The target is subunit IIA of the PTS lactose/cellobiose transporter from Enterocloster, or possibly one domain of it.

Target sequence: MDWDIIVCTIVANAGESRSASLAAIEAAGDDDFEAAERLMQESEKAYLLAHEAHMEILKRAAGDDPVPMNFLIVHAATHLSNAEVTKDLARQMISILKKRR

Starting minibinder sequence: NREEFYEANYRLAIQLLRKRPDSPEALRLAAQIVDNTADHARGVDDPELDDLFREAKRLLEQSAEIIRQ

Every structure and outcome here is a computer prediction, not a laboratory measurement.

## Mutant 1: K19→W

K19, in the binder's first helix, forms a salt bridge with target D4. Is K19→W predicted to be beneficial, detrimental or neutral?

Result: Detrimental, so the starting design stays. The mutant has no reliable modelled pose. Tryptophan cannot pair with an acid as lysine does, and its bulk may add to the problem.

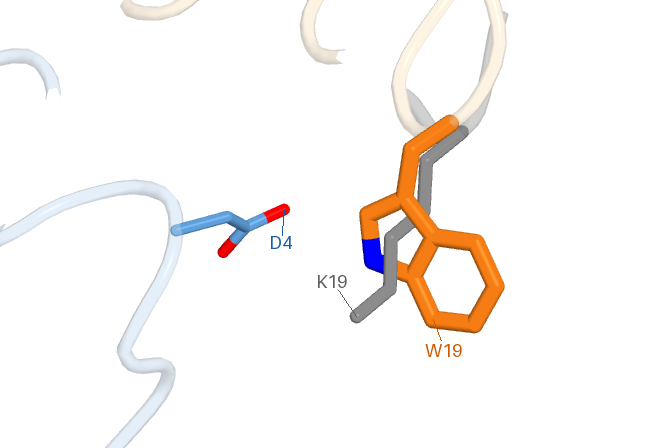
K19→W beside target D4, with the old side chain in gray, the new one in orange and target residues in blue. These views use one predicted model apiece and draw its polar contacts as dashes; the description keeps to bonds found in a majority of the models.

## Mutant 2: N9→D

Binder N9, also in the first helix, hydrogen-bonds to target H75 and H79. Could N9→D give a tighter predicted hold on the target?

Result: Yes, much tighter, making this the best design so far. D9 keeps those hydrogen bonds and also rests against H79, while binder H40 gains contact with target G15. A carboxylate probably accepts hydrogen bonds from these histidines better than an amide does, especially if either is protonated.

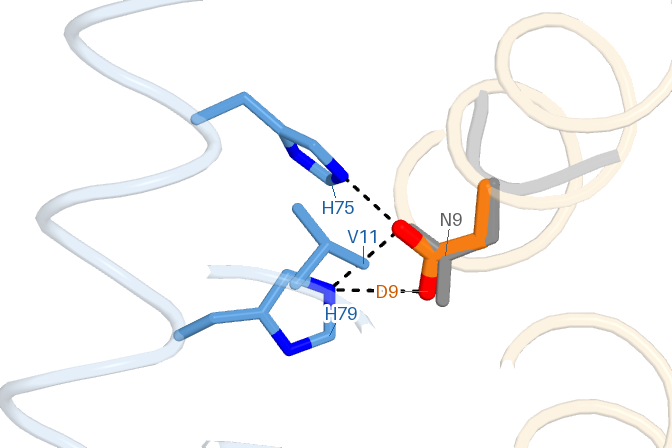
N9→D with target V11, H75 and H79.

## Mutant 3: R20→F

R20, in the loop after the binder's first helix, touches target D2 and I5 and forms salt bridges with D2 and D4. Is R20→F estimated to strengthen, weaken or preserve binding?

Result: Strengthen, by this estimate, and the mutation is kept. F20 lies against D2 and I5. Binder K19 now pairs with D2, Q15 hydrogen-bonds to D4 and L16 reaches I5, though binder E25, N36 and H40 lose contacts. The ring may cover the nonpolar I5 better while its neighbours satisfy the acids.

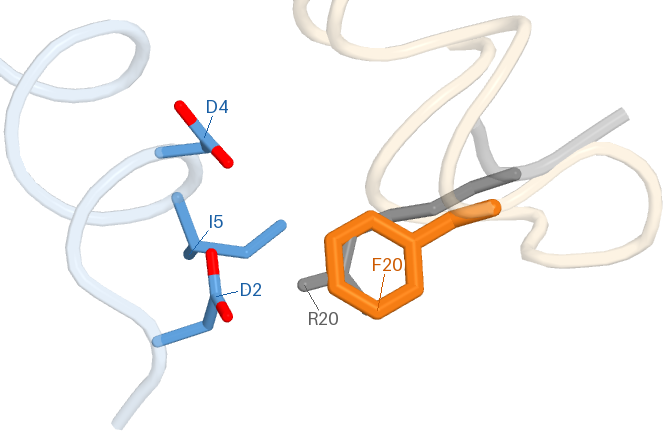
R20→F with target D2, D4 and I5.

## Mutant 4: L12→H

Binder L12, in the first helix, sits against target V7, C8 and L72. What is the predicted binding consequence of L12→H?

Result: Decline, and a large one, so leucine stays. H12 touches V7, L72 and H75 but not C8, and binder H40 stops packing against target R18. A rigid, polar ring probably fits poorly in this largely nonpolar spot.

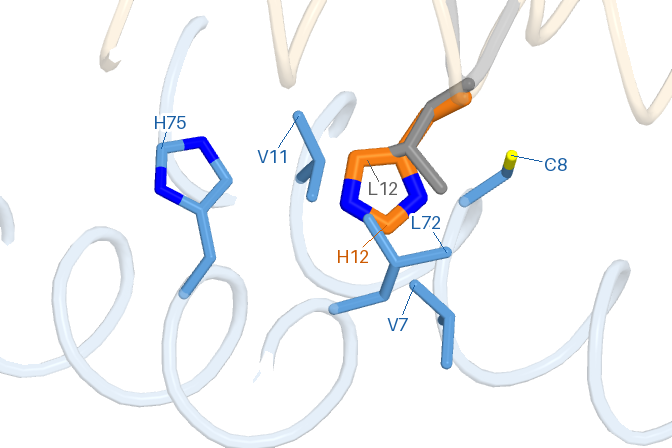
L12→H among target V7, C8, V11, L72 and H75.

## Mutant 5: H40→V/L60→I

Binder H40, in the second helix, has a hydrogen bond and close contact with target R18, while L60, in the third, makes no consistent target contact. Which label fits the prediction for H40→V/L60→I: beneficial, detrimental or neutral?

Result: Beneficial, and both mutations join the best design so far. V40 only grazes R18, and I60 still has no lasting contact. The contacts do not explain the gain, and neither mutation can be credited separately.

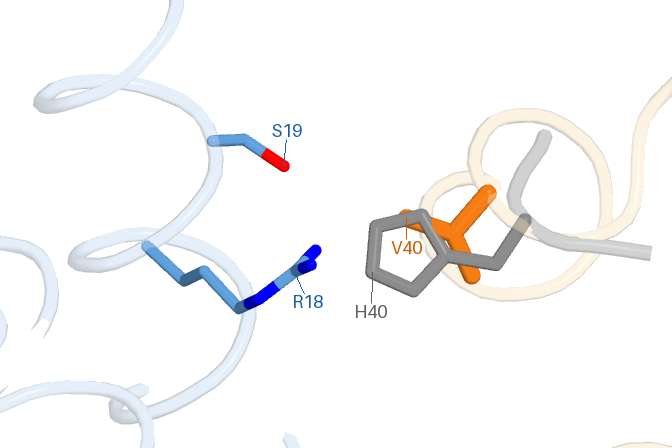
H40→V near target R18 and S19.

## Mutant 6: D9→N

Binder D9 hydrogen-bonds to target H75 and H79 and leans on H79. Could D9→N tighten the modelled hold?

Result: No, the hold is much looser, and D9 is retained. Asparagine keeps the hydrogen bonds but loses the packing against H79, and binder L12 loses target L72. The reversal agrees with mutant 2 and suggests that the negative charge matters beyond hydrogen bonding alone.

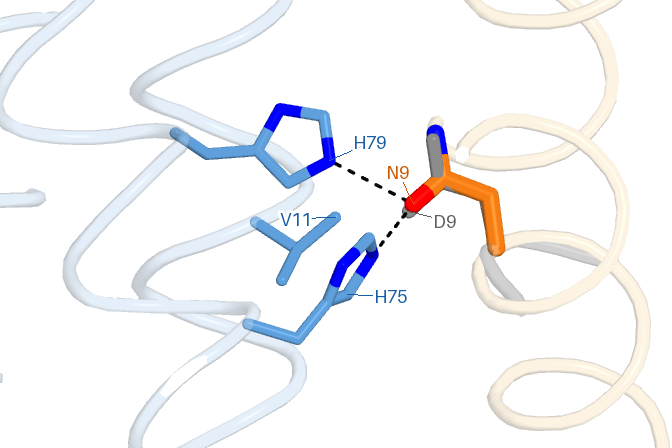
D9→N with target V11, H75 and H79.

## Mutant 7: L16→M/L29→M

Binder L16, in the first helix, touches target D4, I5 and C8, and L29, in the second, touches I5 and C8. Is L16→M/L29→M expected to strengthen, weaken or preserve binding?

Result: Weaken it greatly, by this estimate, so both leucines stay. The mutant cannot be placed on the target with confidence. Methionine is also nonpolar, so leucine's branched shape may matter here, though either mutation could be responsible.

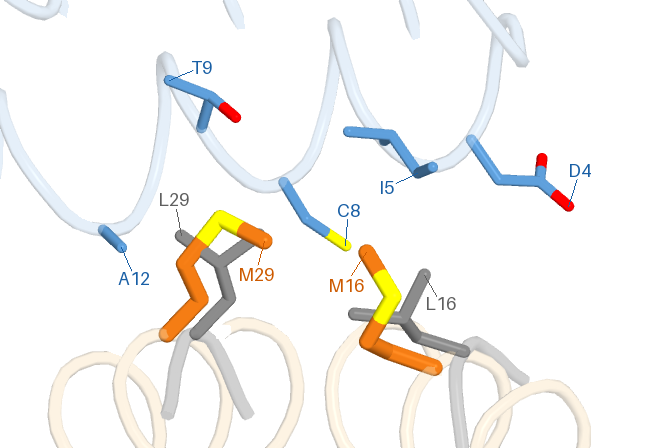
L16→M/L29→M with target D4, I5, C8, T9 and A12.

## Mutant 8: F5→Y/L12→M

In the binder's first helix, F5 rests on target H75, T78 and H79, and L12 on V7, C8 and L72. What change in binding is predicted for F5→Y/L12→M?

Result: Essentially none, and the pair is not adopted. Y5 still lies on the histidines and hydrogen-bonds to T78 and N82, while M12 keeps leucine's partners and adds V11. The extra contacts bring no net gain. Both mutations may be tolerated, or their effects may cancel.

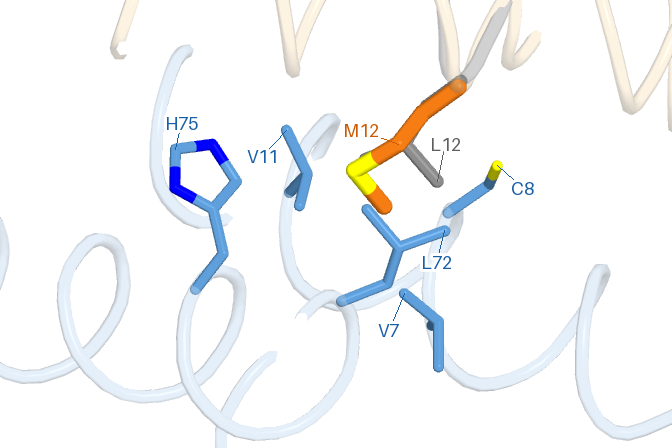
L12→M among target V7, C8, V11, L72 and H75.

## Mutant 9: I33→Y

From the binder's second helix, I33 nestles against target C8, V11 and A12. Would the prediction label I33→Y beneficial, detrimental or neutral?

Result: Strongly detrimental, and I33 stays. No dependable pose emerges. Isoleucine meets small, nonpolar side chains here, which suggests that the helices lie too close together to admit a tyrosine ring.

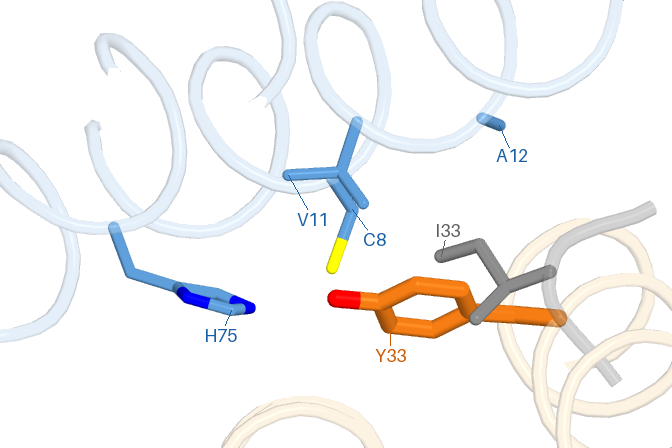
I33→Y with target C8, V11, A12 and H75.

## Mutant 10: L29→Y

Binder L29 covers target I5 and C8. Could L29→Y give the binder a firmer predicted grip?

Result: No, a far looser one, so the mutation is dropped. The binding arrangement becomes uncertain. As mutant 7 hinted, this site may need leucine's shape, and tyrosine is longer, flatter and polar at its tip.

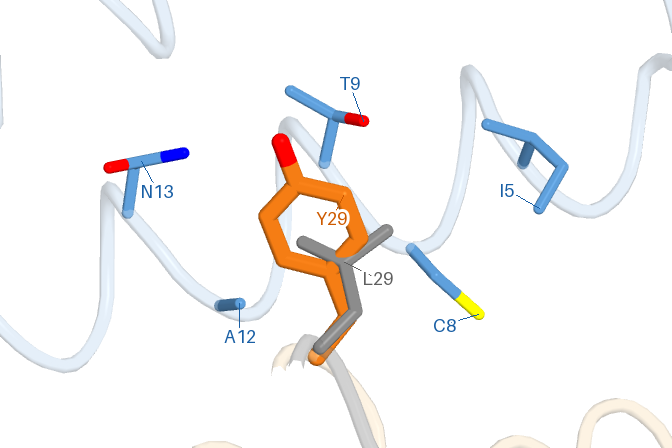
L29→Y with target I5, C8, T9, A12 and N13.

## Mutant 11: L12→M/L29→F

Binder L12 contacts target V7, C8 and L72, and binder L29 contacts I5 and C8. What is the best estimate for L12→M/L29→F: does it strengthen, weaken or preserve binding?

Result: It sharply weakens predicted binding, and neither mutation is kept. There is no trustworthy pose to inspect. L29→F is the likelier cause, since M12 appeared in the neutral mutant 8 and every replacement of L29 has come with a large decline, but this pair does not isolate it.

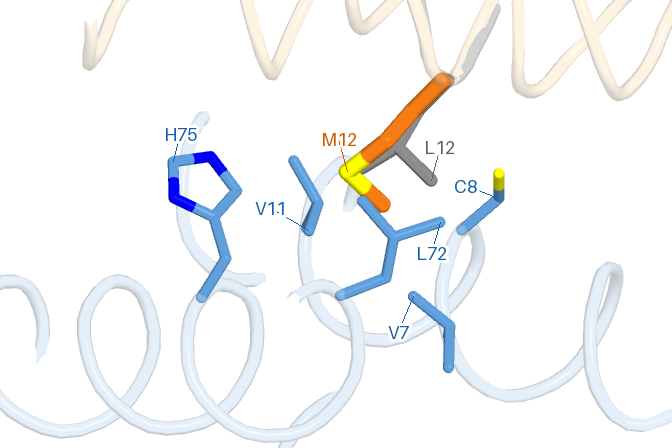
L12→M, one mutation of the pair, with target V7, C8, V11, L72 and H75.

## Mutant 12: N36→G

Binder N36, in the second helix, lies against target G15. How would you sum up the computed effect of N36→G on binding?

Result: No real change, so N36 remains. G36 makes no persistent target contact. Binder Q32 gains a hydrogen bond to the backbone of target A12, while binder D9 stops packing against H79. The asparagine side chain seems to contribute little.

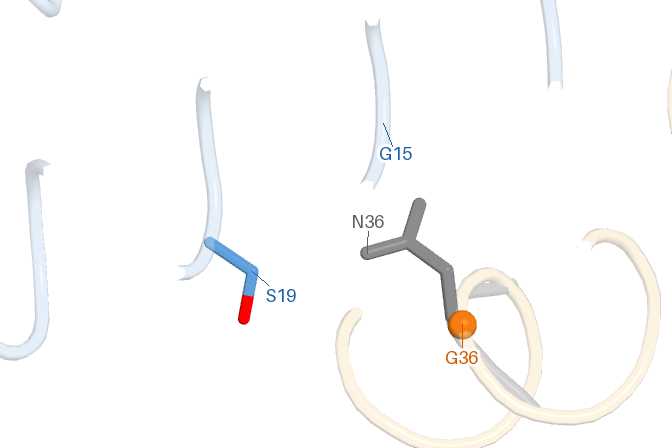
N36→G near target G15 and S19.

## Mutant 13: L12→R

Binder L12 faces the patch formed by target V7, C8 and L72. Is the predicted effect of L12→R beneficial, detrimental or neutral?

Result: Detrimental, and the best design so far stands. R12 keeps only L72, although binder N36 gains a hydrogen bond to the backbone of target A12. A long, charged side chain is probably costly to fit into a nonpolar patch with no acid to pair with.

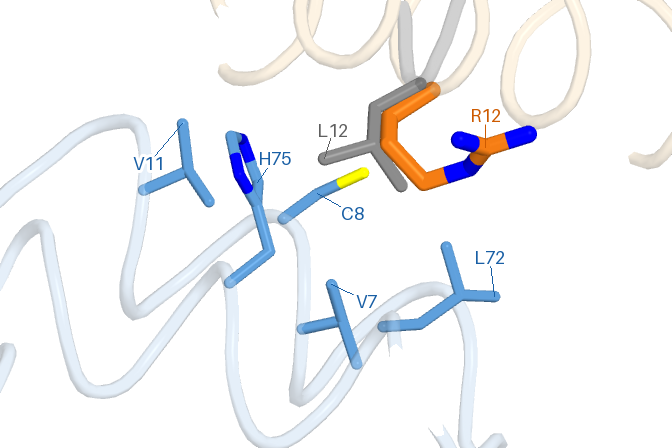
L12→R among target V7, C8, V11, L72 and H75.

## Mutant 14: D9→G

Binder D9 is hydrogen-bonded to target H75 and H79 and packed against the latter. Might D9→G hold the target more tightly in the prediction?

Result: No, much more loosely, so aspartate stays. G9 merely brushes H75, and the hydrogen bonds are gone. Losing the carboxylate is the likely cause, and glycine may also loosen the helix.

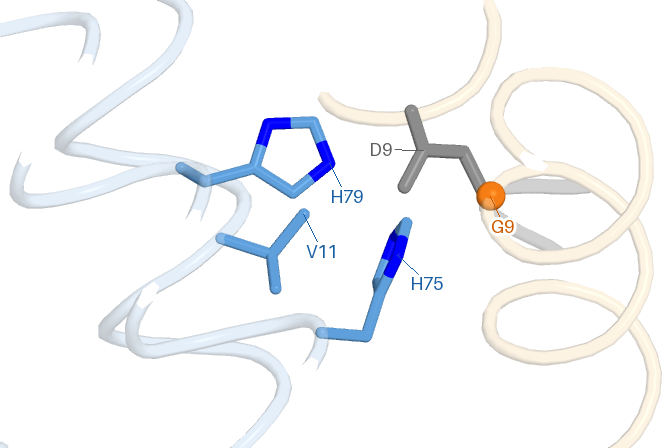
D9→G with target V11, H75 and H79.

## Mutant 15: L12→A

The side chain of binder L12 reaches target V7, C8 and L72. Would you expect L12→A to strengthen, weaken or preserve modelled binding?

Result: Strengthen, by this estimate, and this becomes the best design so far. Binder A12 touches only L72, but K19 now packs against target D2, and Q32 hydrogen-bonds to the backbone of target A12. A small side chain may let the helices settle more comfortably. That suggests histidine and arginine suffered from their shape or polarity rather than from losing leucine's contacts.

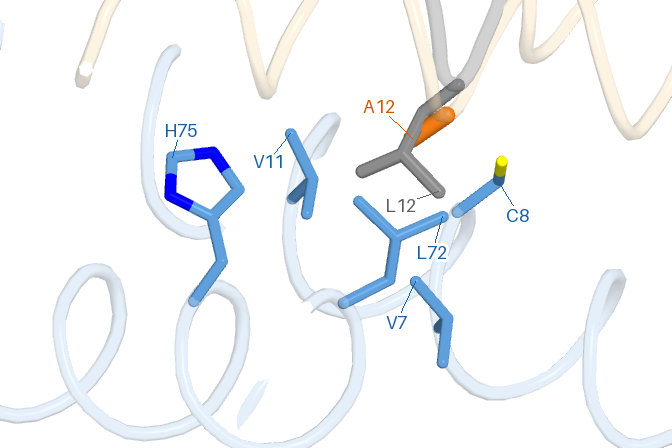
L12→A among target V7, C8, V11, L72 and H75.

## Mutant 16: A8→F

Binder A8, in the first helix, touches target H75. What binding consequence is computed for A8→F?

Result: A steep decline, so alanine is kept. F8 reaches target F71 and L72 as well as H75, but binder L29 loses target I5. The ring may prop the binder away from its favored position, at a cost that outweighs the added contacts.

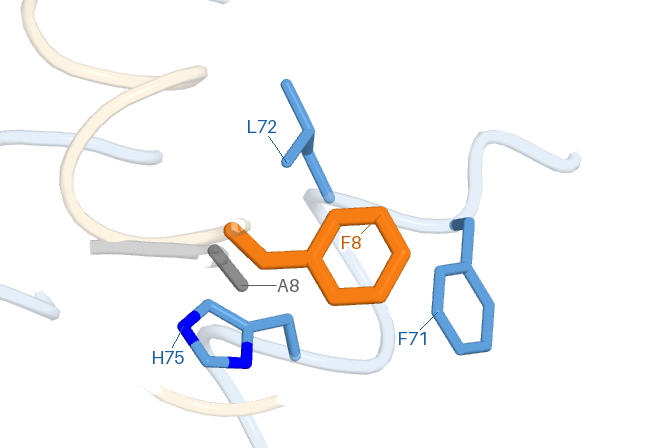
A8→F with target F71, L72 and H75.

## Mutant 17: E25→Y

Binder E25, in the second helix, rests on target I5. Is E25→Y beneficial, detrimental or neutral for predicted binding?

Result: Highly detrimental, and E25 stays. The prediction settles on no convincing pose. Tyrosine might crowd I5, which binder L16, F20 and L29 already surround, but the contacts do not establish a cause.

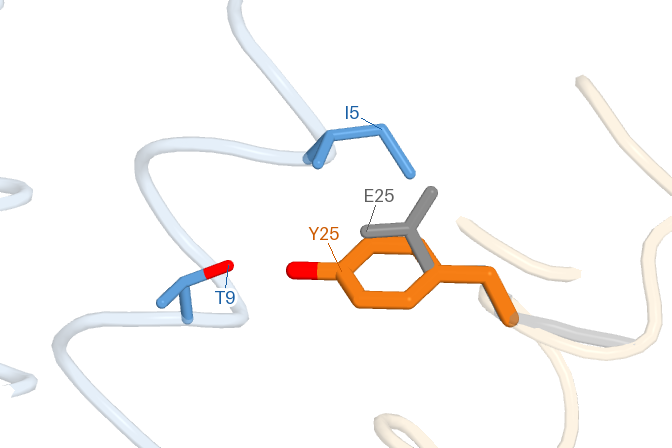
E25→Y laid onto the earlier design's pose, with target I5 and T9.

## Mutant 18: A12→Y

Binder A12 touches target L72. Could A12→Y bring a tighter predicted hold?

Result: No, a much looser one, and alanine remains. Y12 contacts target V7, V11, L72 and H75 and hydrogen-bonds to the backbone of L72. Elsewhere, binder Q15 stops packing against D4, E25 loses I5, and Q32 loses its hydrogen bond to the backbone of target A12. The ring probably makes room for itself by displacing the rest of the interface.

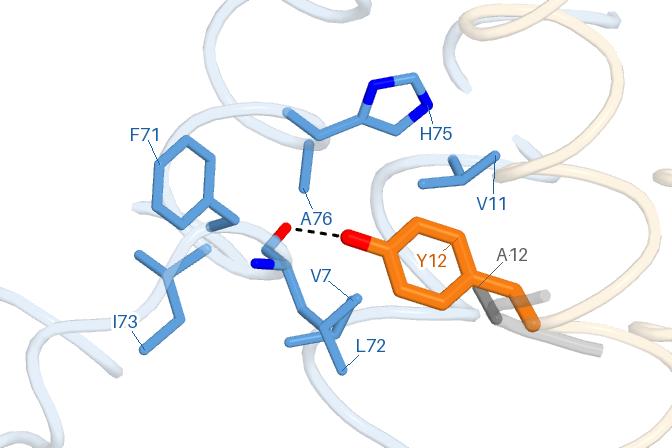
A12→Y with target V7, V11, F71, L72, I73, H75 and A76.

## What this target wants

The best design overall is mutant 15, which carries N9→D/L12→A/R20→F/H40→V/L60→I. Its modelled interface is confident, and its predicted binding is far better than that of the starting design.

Final sequence: NREEFYEADYRAAIQLLRKFPDSPEALRLAAQIVDNTADVARGVDDPELDDLFREAKRLIEQSAEIIRQ

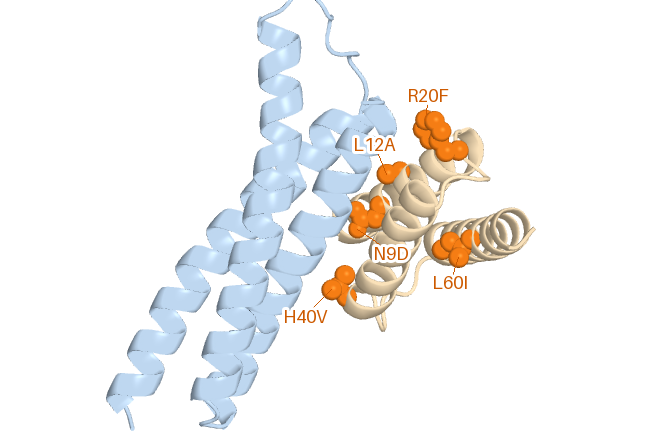
The final complex, with the target in pale blue, the binder in pale orange and side chains that differ from the start as orange spheres.

The predictions favor an aspartate at binder position 9, facing target H75 and H79, with an aromatic residue at position 5 lying on the same histidines. Around target I5, C8, V11 and A12, they favor the aliphatic side chains of binder L16, L29 and I33, although L16 was never changed alone. Near target D2 and D4, they favor lysine at binder position 19, supported by Q15, and phenylalanine at position 20 to cover I5.

Binder positions 8 and 12, facing target H75 and L72, do best with alanine among the residues tried. Position 36 appears to matter little, and V40 and I60 help as a pair for reasons that remain unclear.

The predictions argue against removing the charge at binder position 9, placing a charge at 12, or introducing rings at 8, 12, 19, 25, 29 or 33. On this target, a side chain that fits without disturbing its neighbours tends to fare better than one that simply touches more.